User: The target is the endospore coat-associated protein YheD from Turicibacter: MNSKTKNGINFDLRLHVQKNGSGEWVVTTIYPRFSLTDSIVTNINSGGATNYLIPFLKQEDPECTYDMERYLEVFALQLARHLDQLQMEKYNETLDEIGIDIGLDDMKKIWIYEVNWRPGCPPAFYLELDVVKNTIHYAIFLANKNKLNSTSD

The starting design is a 70-residue minibinder: SKSYKEILQELKKELNQLADQIADYSEDLIEKVENPKDEDDIEEIKKDFKRLKRLIYRFNKARRRLKRLQ

This is the structural model for those sequences.
């Protein structure tokens, strides 16, 4: 049940999902995470490539890399939409950003470790910019929606 | 001694002010994010993004309070 690489290195996956400029859920990024010590080892072995999802999956499951990518994306979107619906039903509130921390077992079953409503930015610079862009476009969407509602009052 | 209607109007005004600030700030920030020139730009993006997230938080807090009063 432990989420480990072929070389026995512990990892999890962060699934970062946001609402975009149309107010629709998208997967902004998915990336593996390692401890600081294990991150040093993986960077030496891969030149940092396994800090990104596709190179990581090519290393760990080369035959199913893109099937696994799609599986993770579909899971992330389905979970985000479900949690957003529950928030609306229970609290009359909506979510706009979720960080989902998961593990994968030997059978590729997803185990949810944590769901964060206020996820931090990814450590890799280009992944951080993707989060910022979606946040900006969603912020503009909120501002525009608020002005339309104010005039209808 | 503010009336219920006065409280609602003040909240709607606050939401509009925050929405205007969000729109203005986002317009300025999006160009920097798409075309960073150097490390000074990158550092400025990080500072500006933290401020934008605080504005979004304040906006959502005010919106939740308005919903509860209605």
């Amino acid at each position: 049940m432990n989420s480990k690489t072929k070389n026995g290195i512990n990892f999890d996956l962060r699934l970062h999902v946001q609402k975009n400029g149309s107010g629709e859920w998208v997967v902004t990024t998915i990336y593996p995470r390692f401890s600081l010590t294990d991150s040093i080892v993986t960077n030496i072995n891969s030149g940092g490539a396994t800090n990104y999802l596709i190179p990581f999956l090519k290393q760990e499951d080369p035959e199913c890399t893109y099937d696994m990518e799609r599986y993770l994306e579909v899971f992330a979107l389905q979970l985000a939409r479900h949690l957003d619906q529950l928030q609306m039903e229970k609290y009359n509130e909506t979510l706009d950003e979720i960080g989902i921390d998961i593990g994968l077992d030997d059978m590729k079953k997803i185990w949810i470790y944590e769901v964060n409503w206020r996820p931090g930015c990814p450590p890799a610079f280009y992944l951080e910019l993707d989060v910022v862009k979606n946040t900006i476009h969603y912020a503009i969407f909120l501002a525009n929606k608020n002005k339309l509602n104010s005039t209808s009052d | 001694s503010k009336s219920y209607k006065e409280i609602l109007q003040e909240l709607k005004k606050e939401l509009n002010q925050l929405a205007d600030q969000i729109a203005d700030y986002s317009e300025d920030l999006i160009e920097k994010v798409e075309n960073p020139k150097d490390e000074d730009d990158i550092e400025e993006i990080k500072k500006d993004f933290k401020r934008l997230k605080r504005l979004i938080y304040r906006f959502n807090k005010a919106r939740r309070r308005l919903k509860r009063l209605q």

How does it sit on the target?

Expert: Its two helices lie along a helical stretch of the target. Binder Ala19, Ile22, Ser26, Leu29 and Ile30 in the first helix, and Phe49, Leu52, Ile56 and Phe59 in the second, cover a largely nonpolar strip from target Val132 to Asn146. Binder Lys53 and Arg64 form salt bridges with target Glu97 and Glu93. All structures and outcomes here are computed, not measured.

User: Say what D20E+F49L+K53E does to the interaction.

Expert: Binder Asp20 grazes target Lys147, Phe49 rests on target Cys121, Val132 and Thr135, and Lys53 pairs with target Glu97. The mutations are predicted to loosen the interaction, so the starting design remains the current lead. No reliable pose emerges. Lost aromatic packing and repulsion from Glu97 are plausible causes, but cannot be separated.

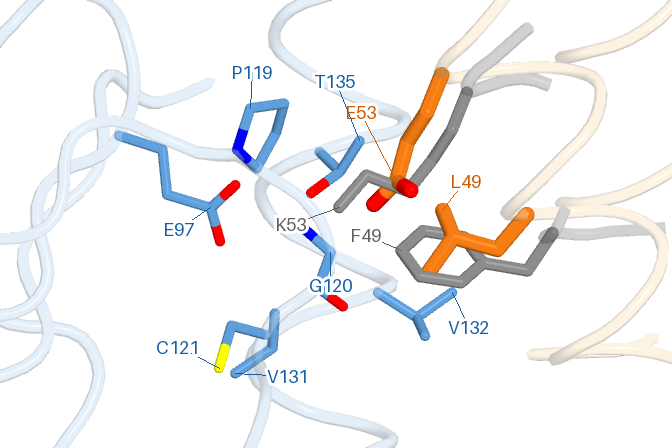
F49L and K53E near target Glu97, Cys121, Val132 and Thr135, with old side chains gray, new ones orange and target residues blue. Only one of the repeated predictions is pictured each time, with dashes for its possible hydrogen bonds; the discussion ignores those that don't recur across predictions.

User: Does R68K make this a weaker binder?

Expert: Binder Arg68, near the end of the second helix, only brushes target Glu93. Predicted binding is essentially unchanged, and the mutation is not kept. The lysine finds no lasting contact, suggesting that this position contributes little.

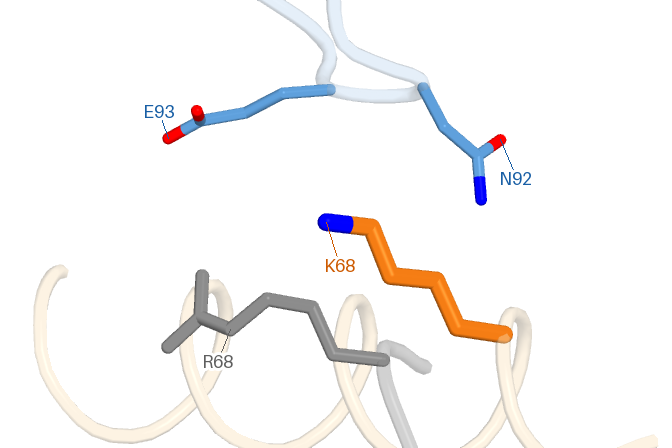
R68K beside target Asn92 and Glu93.

User: Is the A19W+S26M candidate worse at binding than the current lead?

Expert: Binder Ala19 sits against target Ala143 and Asn146, and Ser26 against target Ile140. The candidate is predicted to be far worse and is dropped. It cannot be placed with confidence. These small residues probably let the helices approach closely, and extra bulk at either could force them apart.

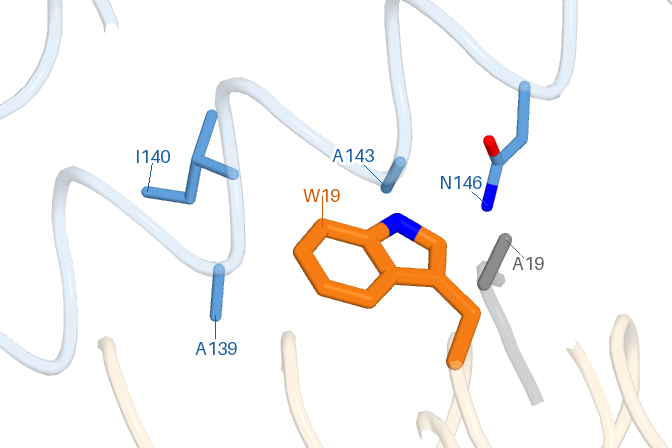
A19W among target Ala139, Ile140, Ala143 and Asn146.

User: Would L29N+L52F+F59W be a stronger or a weaker candidate?

Expert: Binder Leu29 and Leu52 meet target Ile136 from separate helices, while Phe59 covers target Leu142 and Asn146. Weaker, the prediction suggests, so the current lead stays. With no dependable pose, the cause is uncertain: asparagine puts a polar group in a greasy patch, and the two larger side chains may not fit.

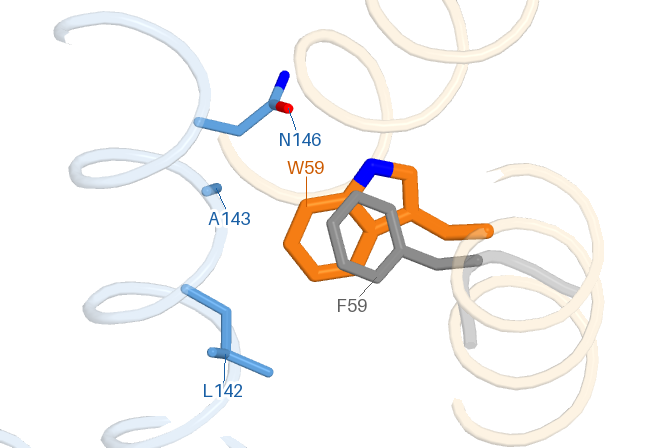
F59W near target Leu142, Ala143 and Asn146.

User: Imagine a version differing from the current lead only by N60F+R64K. How would its affinity compare?

Expert: In the second helix, binder Asn60 skims target Asp96 and Leu142, and Arg64 pairs with target Glu93. Predicted affinity is higher, and this becomes the current lead. Phe60 packs against Leu142, and Lys64 preserves the salt bridge. Elsewhere, binder Glu34 pairs with target Lys133, and binder Lys46 meets target Glu128. Better nonpolar cover of Leu142 may help, though neither mutation is tested alone.

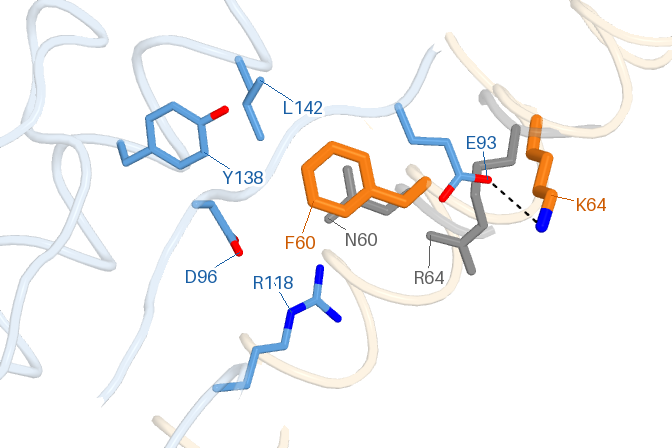
N60F and R64K with target Glu93, Asp96, Tyr138 and Leu142.

User: What does E34V+I42F do to the interaction?

Expert: Binder Glu34 holds that new salt bridge to target Lys133, and Ile42, early in the second helix, leans on target Phe125. The modelled interaction loosens greatly, and the pair is discarded. There is no trustworthy pose to show whether the lost charge, crowding at Phe125 or something else is responsible.

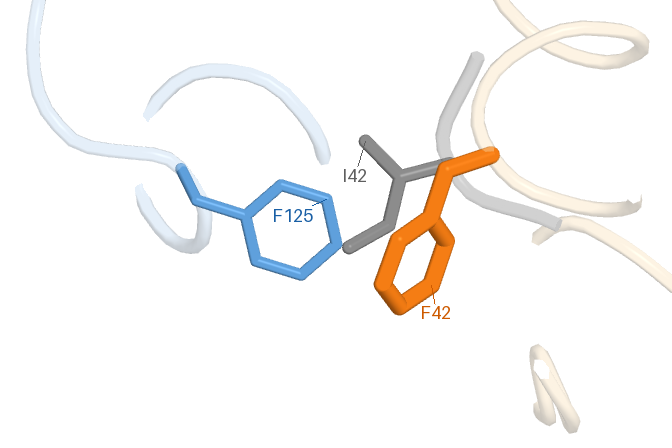
I42F beside target Phe125.

User: Does E10D+A23M+I42H weaken binding?

Expert: Binder Glu10 has no stable target contact, Ala23 in the first helix just reaches target Ala143, and Ile42 still rests on target Phe125. No, binding is predicted to be stronger, and all three enter the current lead. Met23 spreads over target Ile140 and Ala143, His42 stays against Phe125, and binder Phe60 gains target Tyr138. Salt bridges from binder Glu34 and Lys46 to target Lys133 and Glu128 are lost, so they seem dispensable. Methionine may fill a gap, but the gain belongs to the trio.

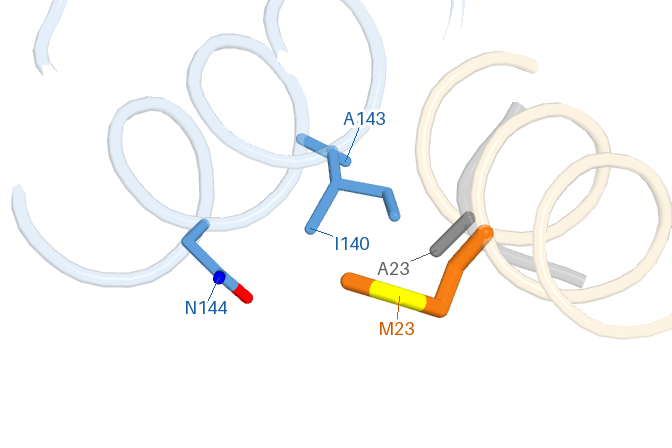
A23M near target Ile140, Ala143 and Asn144.

User: Is I56E worse at binding than the current lead?

Expert: Binder Ile56, midway along the second helix, lies on target Ala139. No, the candidate is computed to be equivalent, and it is not kept. Glu56 retains that contact but approaches the like charge of target Asp96. Binder Asp20 gains a salt bridge to target Lys147, and binder Lys53 a backbone hydrogen bond with target Arg118, despite their like charges. Binder Phe60 leaves target Tyr138, and Lys64 loses its salt bridge. These changes may cancel.

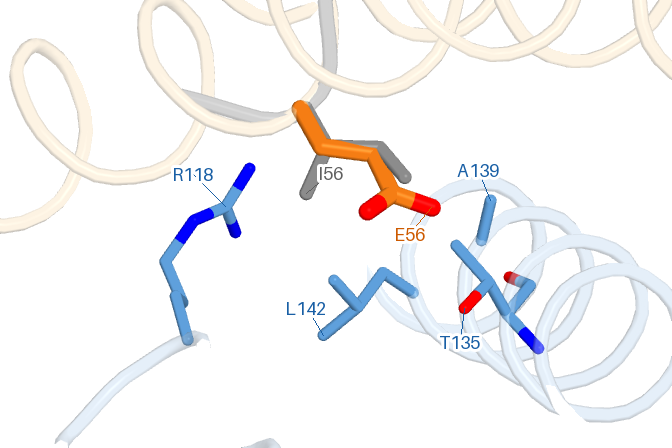
I56E among target Arg118, Thr135, Ala139 and Leu142.

User: Would L15F+D20E bind more strongly or more weakly?

Expert: In the first helix, binder Leu15 and Asp20 lightly touch target Asn146 and Lys147, respectively. More weakly, by prediction, so neither is retained. Phe15 settles against Asn146, while Glu20 has no steady partner. Binder Lys67 gains a hydrogen bond to the backbone of target Asn92, and binder Phe60 loses target Tyr138. These mixed changes do not clearly explain the decline.

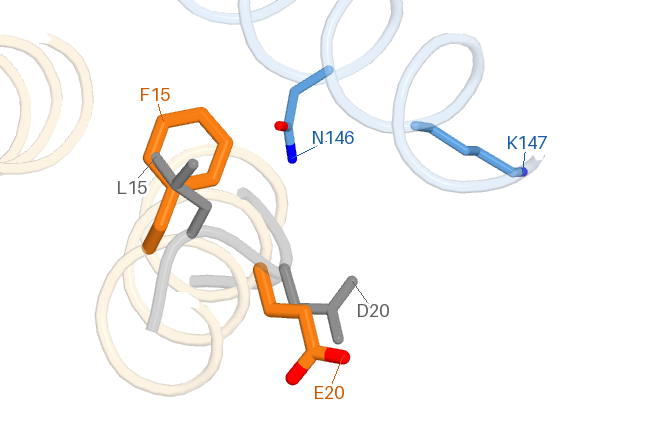
L15F and D20E beside target Asn146 and Lys147.

User: Suppose only S26F is changed. How would affinity compare?

Expert: Binder Ser26 is tucked against target Ile140. Expected affinity is much lower, and serine stays. The binder adopts a different pose, with Phe26 on target Lys133 and Ile136. The ring probably has no room in the original arrangement, which also fits the earlier candidate containing S26M.

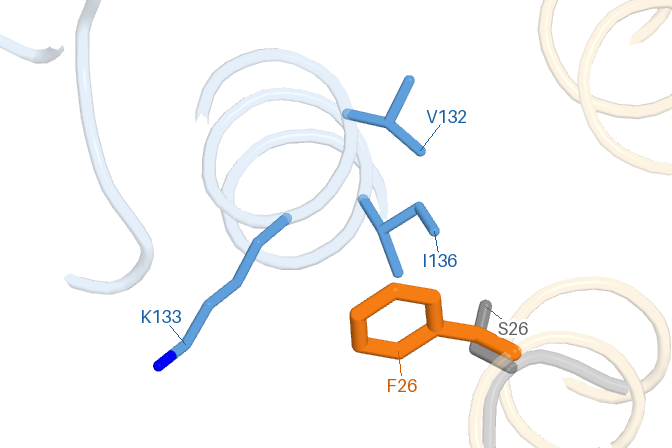
S26F near target Val132, Lys133 and Ile136, with the old binder laid onto the new pose.

User: Say what I45V does to the interaction.

Expert: Binder Ile45, in the second helix, presses on target Leu129. The mutation loosens the predicted interaction and is dropped. Valine, one carbon smaller, scarcely reaches Leu129, so isoleucine's extra reach seems to matter.

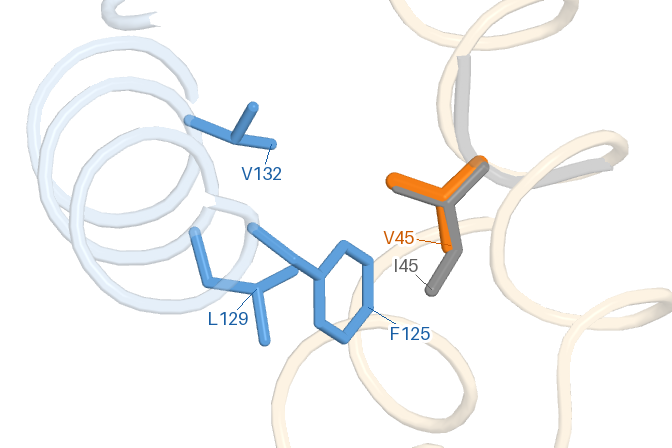
I45V with target Phe125, Leu129 and Val132.

User: Does I30V make the binder weaker?

Expert: Binder Ile30, in the first helix, rests on target Ile136. No, modelled binding is about the same, and the current lead stands. Val30 only grazes target Ile136 and His137, suggesting that isoleucine's packing adds little here.

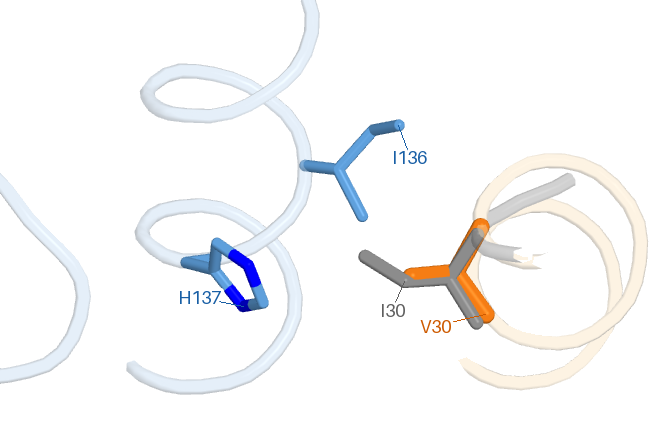
I30V beside target Ile136 and His137.

User: Is the M23L candidate worse than the current lead?

Expert: Binder Met23 covers target Ile140 and Ala143. No, it is predicted to bind equivalently, and methionine stays. Leu23 keeps both contacts and adds target Lys147, which also pairs with binder Asp20, while binder Ile22 reaches Ala143. Either nonpolar side chain appears to fill the space adequately.

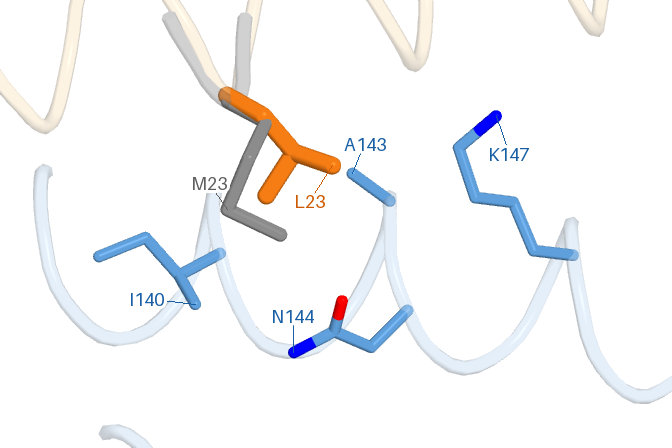
M23L among target Ile140, Ala143, Asn144 and Lys147.

User: Would Y57W be a stronger or a weaker candidate?

Expert: Binder Tyr57, in the second helix, lies against target Arg118. Neither, it seems: predicted binding is equivalent, and tyrosine is retained. Trp57 makes the same contact, and binder Lys67 gains a hydrogen bond to the backbone of target Asn92. Aromatic rings suit arginine, and the larger one apparently offers nothing extra.

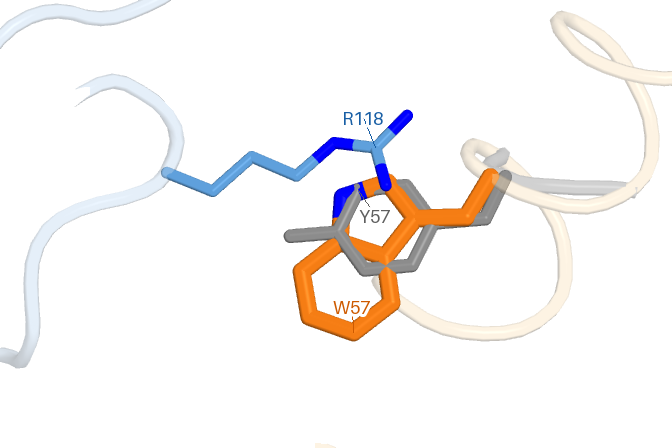
Y57W beside target Arg118.

User: Imagine the current lead with only I30E changed. How would its affinity compare?

Expert: Binder Ile30 offers only nonpolar contact with target Ile136. Computed affinity is higher, making this the current lead. Glu30 still lies on Ile136 and adds a hydrogen bond to target His137. Farther away, binder Arg63 and Lys67 replace Lys64 in salt bridges with target Glu93, and Lys67 bonds to the backbone of target Asn92. Since valine made little difference here, the new polar contact is a likely contributor, though the distant shifts may also help.

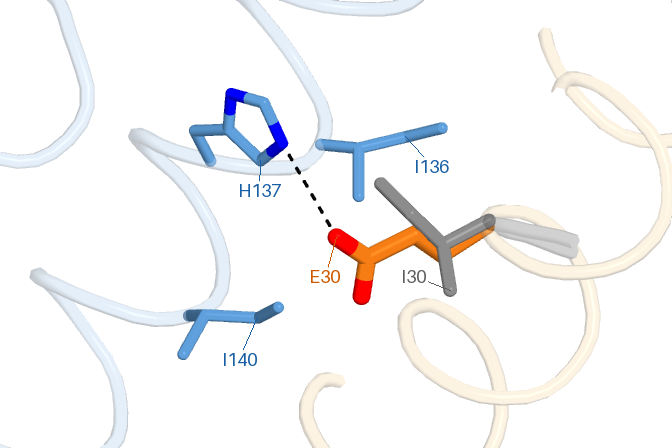
I30E near target Ile136, His137 and Ile140.

User: What does M23I do to the interaction?

Expert: Binder Met23 still spans target Ile140 and Ala143. Nothing notable is predicted; the interaction holds, and the mutation is not kept. Ile23 touches Ala143 and trades Ile140 for target Lys147. Binder Ile22 gains Ala143, while binder Ala19 and Lys64 lose their packing with target Asn146 and Glu93. As with leucine, the exact nonpolar shape seems unimportant.

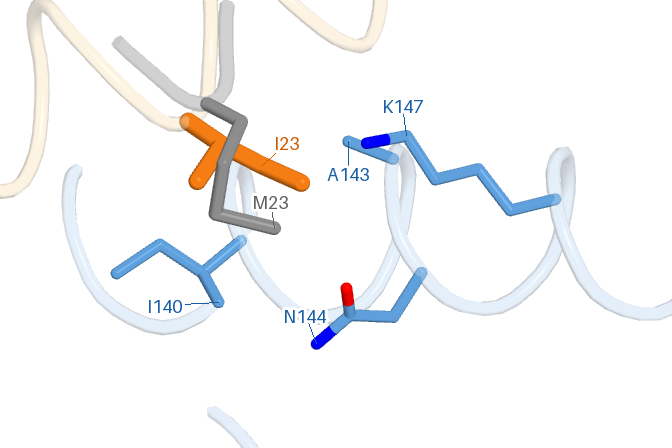
M23I among target Ile140, Ala143, Asn144 and Lys147.

User: Which design comes out best overall?

Expert: The one carrying E10D+A23M+I30E+I42H+N60F+R64K. It is predicted to bind far better than the start, with a confidently modelled interface.

Its sequence is: SKSYKEILQDLKKELNQLADQIMDYSEDLEEKVENPKDEDDHEEIKKDFKRLKRLIYRFFKARKRLKRLQ

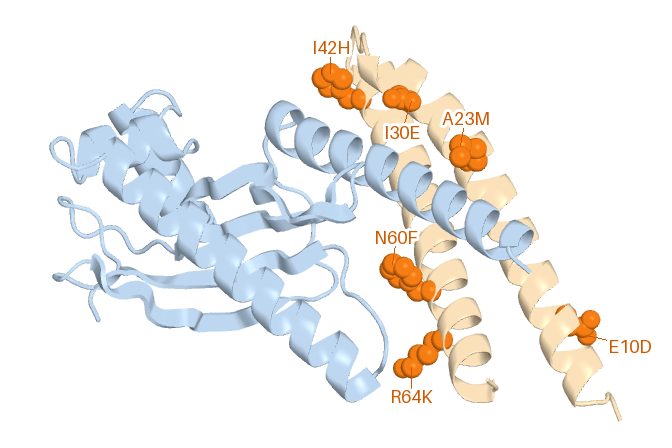
The whole final complex, with the target pale blue, the binder pale orange and side chains that differ from the start as orange spheres.

User: What does this target want from a binder?

Expert: The predictions favor close nonpolar packing along the target's helical strip. Binder Ile45 reaches target Leu129, Phe49 covers target Val132 and Thr135, Leu29 and Leu52 meet target Ile136, and Phe59 and Phe60 lie on target Leu142. Of these, only Ile45 is tested alone. Binder position 26 is best kept small, as is probably 19, while 23 accepts methionine, leucine or isoleucine.

Around that strip, the favored design offers polar partners: Glu30 for target His137, Asn16 for target Asn146 and Ser150, Lys53 for target Glu97, and Arg63 and Lys67 for target Glu93. Either tyrosine or tryptophan at binder position 57 suits target Arg118.

The predictions argue most directly against a bulky ring at binder position 26 and against shortening Ile45. Enlarging Ala19, making Leu29 polar, shrinking Phe49 and reversing the charge of Lys53 also look risky, though each appears only alongside other mutations.